# Designing a minibinder for a bacterial nucleosidase

The target is 5'-methylthioadenosine/S-adenosylhomocysteine nucleosidase from Bullifex. Its site for this 65-residue minibinder spans strands, loops and neighboring helices. All structures and binding outcomes here are computed predictions, not measurements.

Target sequence: MKVLVVSSDSAENALFTEDIFVRVVSGVGKENALAHTILNCTEDVDLILNVGTCGAKKGCADIFDVVGVKRVINRDADLTQFHLPQYTTLDSKRGTMGPIDISDEGLTIASSDSFASTGIEESELYDMEAYGVALAARCLKKDLIIIKGVSDIIGESLKIKDYRKLLKELAVKIHERALSEVLRRSKS

Starting binder: GHFVIVKLDDDDDDDDDDDTVVMPLGELMRLYREAIAAADDDDDDDQIDARASRLTRREARRLAQ

Each variant makes replacements in the working design, the best binder so far. Replacements come in groups, so explanations of their individual effects are inferences.

## The N-terminus, first strand and nearby helices

Is the L25D+G26Y variant predicted to bind the target more strongly?

Result: No, it appears comparable, and the working design stays. In the binder's first helix, D25 trades packing against target T53, Y163 and L167 for a hydrogen bond to T53, and lies near the target's similarly charged E12. Binder Y26 reaches target V28, which may offset those costs.

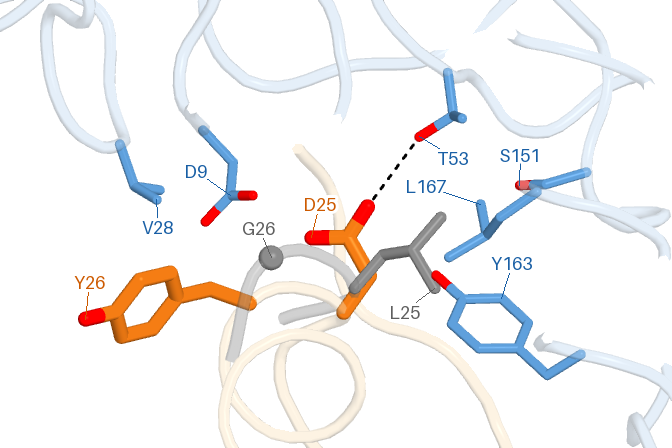
L25D+G26Y near target V28, T53 and Y163, with old side chains gray, new ones orange and target residues blue. Throughout, dashed lines are the polar contacts of just the one model drawn; the text follows the consensus of the predictions, so the two can differ.

Before F3Y+D49Q goes on an order sheet, is it expected to hurt binding?

Result: Yes, predicted binding suffers. Binder F3 rests against target S114, F115 and M128, while D49 in the binder's second helix forms a salt bridge with target R164. Neutral glutamine cannot keep that charge pairing, but the variant's placement is too uncertain to reveal its contacts.

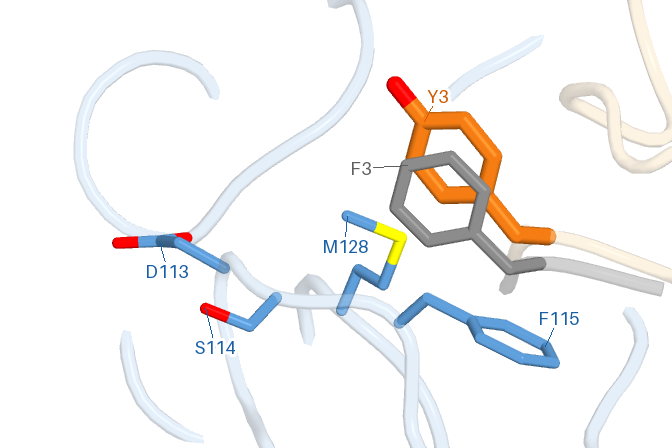
F3Y beside target S114, F115 and M128.

Good or bad for predicted binding: G1L+H2Q?

Result: Bad. The backbone of binder G1 hydrogen-bonds to target S8, E12, T53, M128 and E129, and binder H2 to target G55, S151 and D152. No reliable complex emerges for the variant; leucine may crowd this polar network.

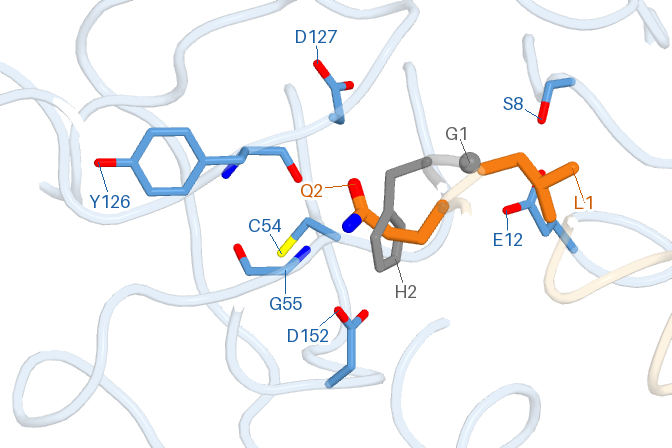
G1L+H2Q among target S8, E12, G55 and D152.

Is the V4Y+Y32V variant predicted to bind more strongly?

Result: No, it appears weaker, with no dependable placement. In the working design, V4 on the first strand touches target Y163, and Y32 on the first helix meets target I160 and R164. Tyrosine may be too bulky at the former position, or valine too short at the latter.

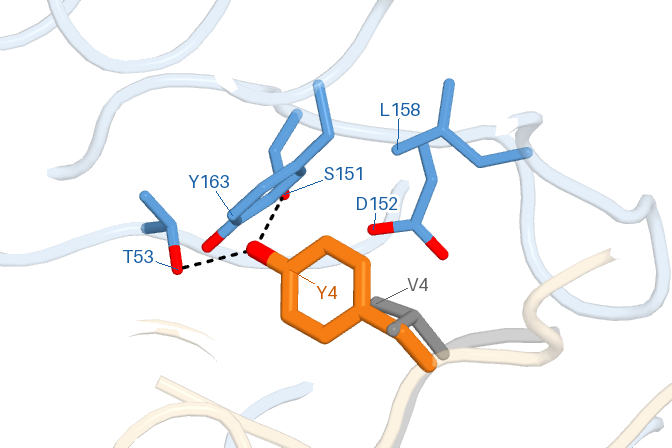
V4Y near target D152, L158 and Y163.

Would L8G+S53N be expected to hurt binding?

Result: Yes, modelled binding weakens. Binder L8, in a loop, leans on target I160, which binder S53 only grazes. Glycine removes that hydrophobic side chain and could loosen the loop, although the new contacts are unresolved.

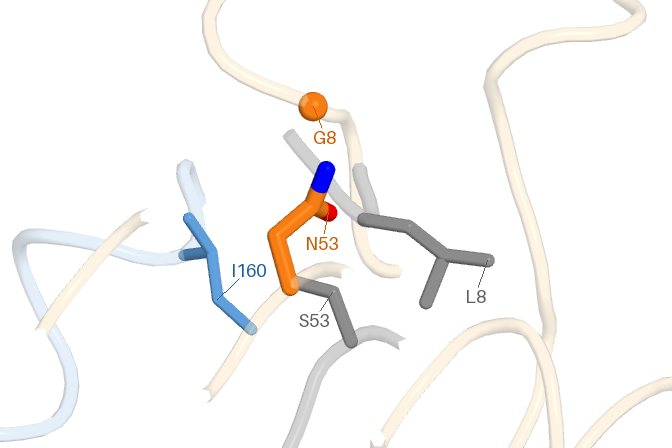
L8G+S53N around target I160.

Good or bad for predicted binding: H2N+F3A+L25A?

Result: Good, and this becomes the working design. Binder N2 keeps histidine's hydrogen bonds to target S151 and D152, loses the one to G55, and adds others to T53 and the C54 backbone. Binder A3 still touches target F115, and binder A25 target T53, though both pack less extensively. The compact amide may suit this polar pocket, and the alanines may ease its fit.

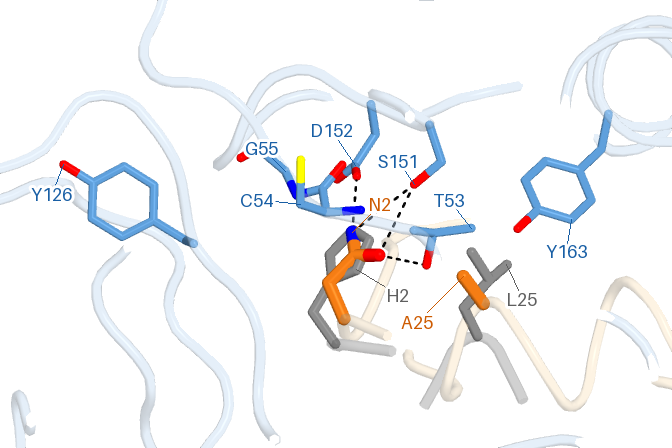
H2N+L25A with target T53, C54, S151, D152 and Y163.

## The strands and the target's loops

Is the I5T+L8A+G26K variant predicted to bind more strongly?

Result: No, it appears far weaker and cannot be placed reliably. Binder I5 packs against target F115, G155 and S157, and binder L8 against target I160, so threonine and alanine probably sacrifice useful hydrophobic surface. Binder G26 only skims target D9 and A11, and lysine's effect there is unclear.

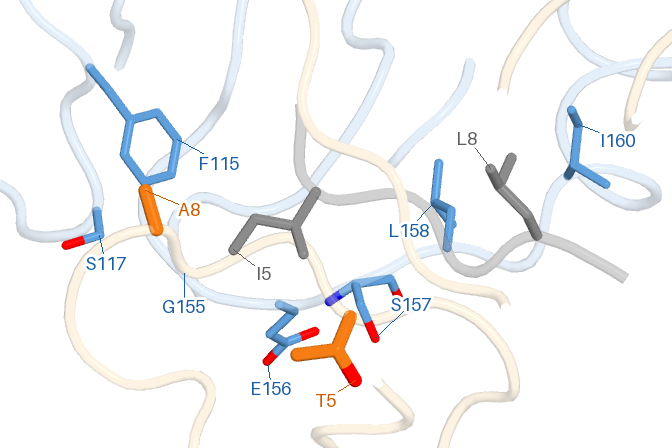
I5T+L8A overlaid on the earlier design's pose, near target F115, S157 and I160.

Before ordering N2H+I5L, should we expect it to hurt binding?

Result: Yes, predicted binding suffers. Binder H2 touches more of the target than N2 does, so a lack of contacts there is no explanation. Binder L5 keeps the backbone hydrogen bond to target L158 but loses target F115 and G155, suggesting that isoleucine's shape matters.

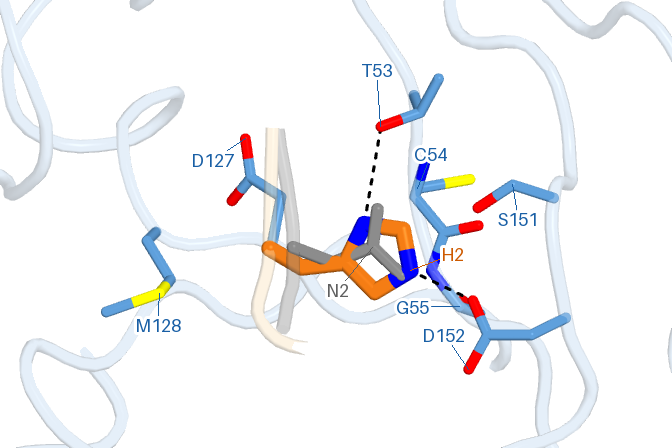
N2H among target T53, G55, S151 and D152.

Good or bad for predicted binding: V6A+S53I?

Result: Very bad. Binder V6 sits against target I160, which alanine may struggle to reach, while isoleucine at binder position 53 could crowd the same spot. The variant's arrangement is too uncertain to confirm either idea.

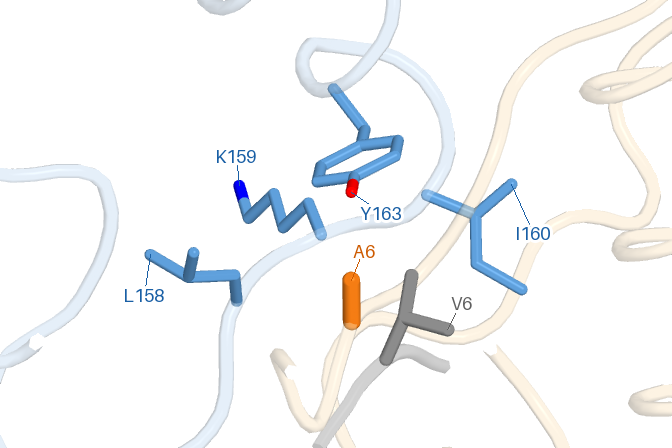
V6A near target L158, I160 and Y163.

Is the K7E+P24F variant predicted to bind more strongly?

Result: Yes, it appears much stronger and becomes the working design. Binder E7 gains a hydrogen bond to target S157 and packs against K159, whose positive charge should suit glutamate better than lysine. On the binder's second strand, F24 covers target V28 and M128, where proline only brushed V28. Elsewhere, binder R30 and D46 gain salt bridges to target D9 and R164 respectively, while binder D45 loses its bridge to R164.

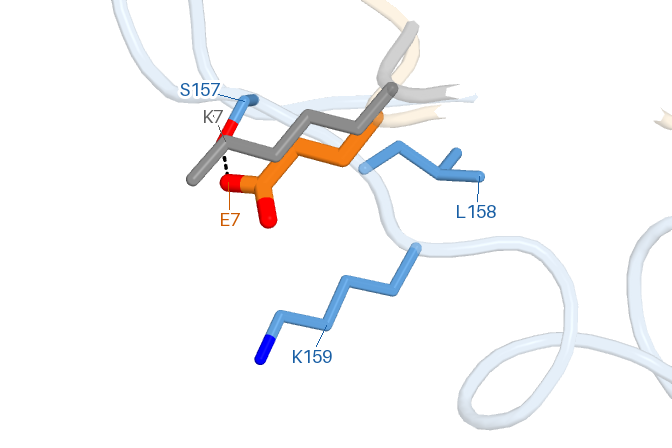
K7E beside target S157, L158 and K159.

Is V4Y+F24H expected to hurt binding?

Result: Yes, predicted binding falls sharply, leaving no trustworthy placement. Binder V4 now lies against target D152, and this second setback involving V4Y suggests limited room. Histidine is also more polar than binder F24, so it may be a poorer partner for target V28 and M128.

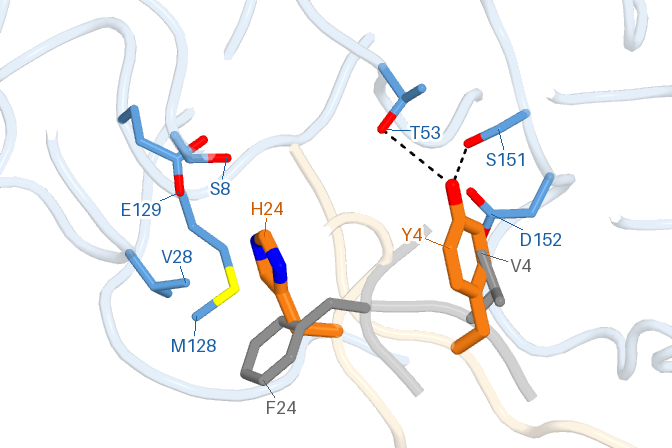
V4Y+F24H near target V28, M128 and D152.

## The helices and the adjoining strands and pocket

Good or bad for predicted binding: E27M+M29A+R30N?

Result: Very bad, with the new contacts unresolved. Replacing binder E27 removes a negative charge near target D9, but replacing binder R30 removes D9's salt-bridge partner. Alanine also probably gives up binder M29's packing against target A11, L167 and L170.

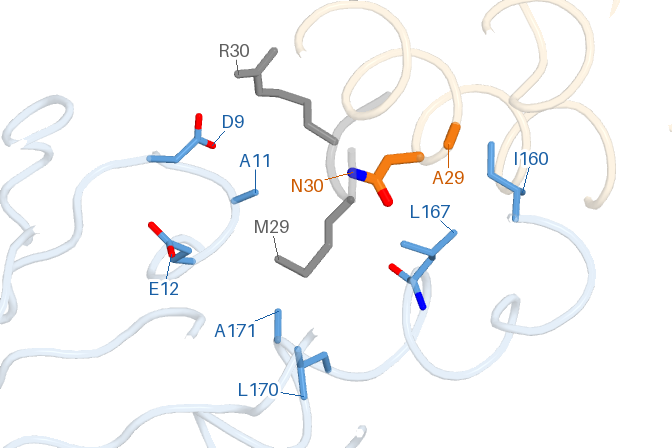
M29A+R30N overlaid on the earlier design's pose, near target D9, A11 and L167.

Is the E7N+Y32I+D49Y variant predicted to bind more strongly?

Result: No, it appears far weaker. Binder N7 loses the hydrogen bond to target S157, and binder I32 no longer reaches target I160 or K168. Binder Y49 keeps aspartate's packing but not its salt bridge to target R164. Removing acids from opposite this basic surface plausibly contributes.

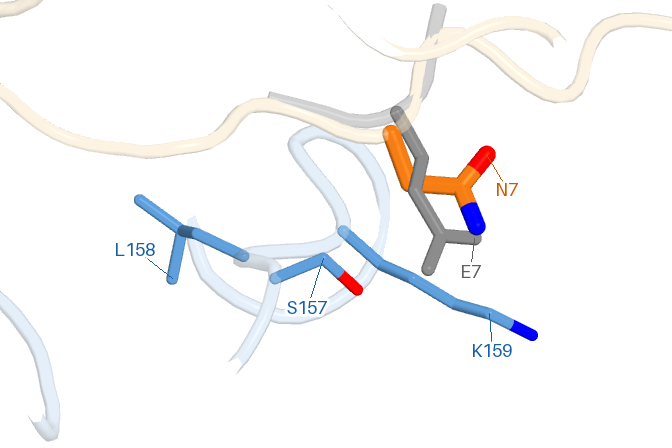
E7N beside target S157, L158 and K159.

Before N2H+E7K+A25L goes on an order sheet, is it expected to hurt binding?

Result: Yes, predicted binding suffers badly with these starting residues restored. Binder H2 retains several hydrogen bonds, and binder L25 regains target Y163. However, binder K7 loses target S157 and K159, and the salt bridge from binder R30 to target D9 disappears. Extra packing on Y163 seems not to compensate.

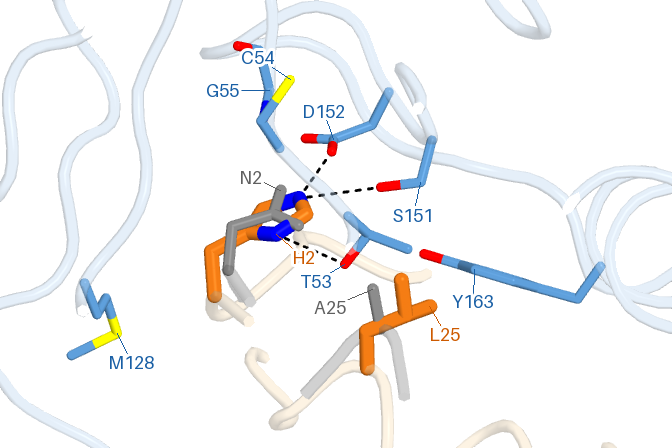
N2H+A25L with target T53, S151, D152 and Y163.

Good or bad for predicted binding: N2G+A3F+G26A?

Result: Very bad. Binder G2 loses asparagine's hydrogen bonds to target T53, C54, S151 and D152, a likely cause. Binder F3 adds packing against target S114 and M128, and binder A26 meets target D9, but D9 loses its salt bridge to binder R30.

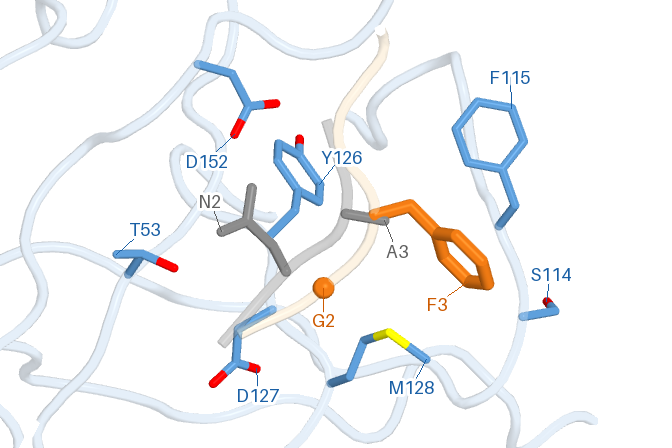
N2G+A3F near target T53, F115, M128 and D152.

Is the D45E+A60L variant predicted to bind more strongly?

Result: Yes, it appears stronger and becomes the working design. In the binder's second helix, D45 only packs against target R164, whereas the longer E45 forms salt bridges with both R164 and K168. That reach is a plausible explanation. Binder position 60 makes no consistent target contact before or after, though leucine could help indirectly.

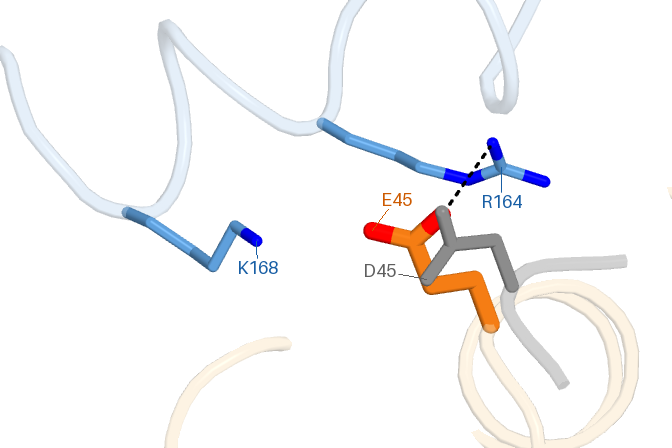
D45E beside target R164 and K168.

Would E7F+F24L+E45D be expected to hurt binding?

Result: Yes, predicted binding drops steeply. Binder F7 keeps its backbone pairing but loses the hydrogen bond to target S157, and binder L24 touches target V28 without reaching M128. Binder D45 pairs with target K165 instead of R164 and K168. All three losses may contribute.

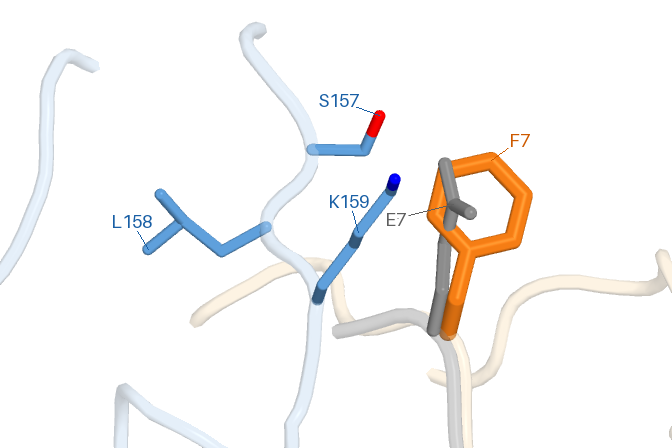
E7F beside target S157, L158 and K159.

## The whole interface

The best design overall carries H2N+F3A+K7E+P24F+L25A+D45E+A60L. It is predicted to bind far better than the starting binder, and its interface is modelled with confidence.

Final binder: GNAVIVELDDDDDDDDDDDTVVMFAGELMRLYREAIAAADDDDDEDQIDARASRLTRRELRRLAQ

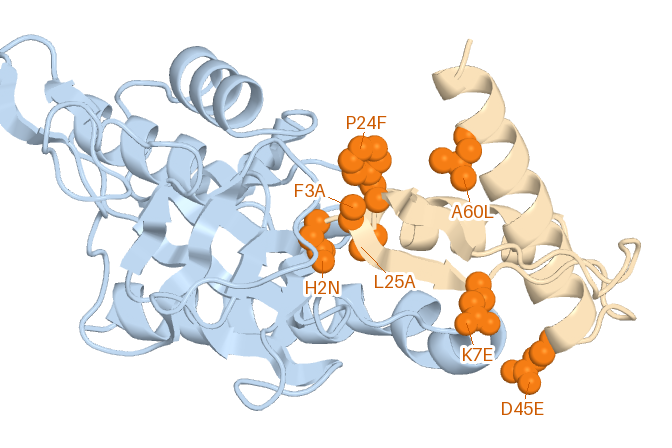
The final complex, with the target pale blue, the binder pale orange and side chains that differ from the start as orange spheres.

The predictions favor a compact binder N-terminus, with G1 and N2 hydrogen-bonding in the pocket around target T53 and a small A3 against target F115. They favor branched hydrophobic side chains at binder V4, I5 and V6, on a strand whose backbone pairs with target L158 and I160. Binder F24 supplies an aromatic face for target V28 and M128, next to a small residue at binder position 25, while the larger binder M29 and Y32 cover the helix around target L167.

They also favor complementary charges: binder E7 near target S157 and K159, binder R30 against target D9, and binder E45, D46 and D49 around target R164, with E45 also reaching K168. Although no replacement is tested alone, the predictions argue against bulk at binder positions 1 and 4, trimming the hydrophobic side chains at 5, 6, 8, 29 and 32, and giving up the amide at 2, the phenyl ring at 24 or the acids facing the target's basic patch.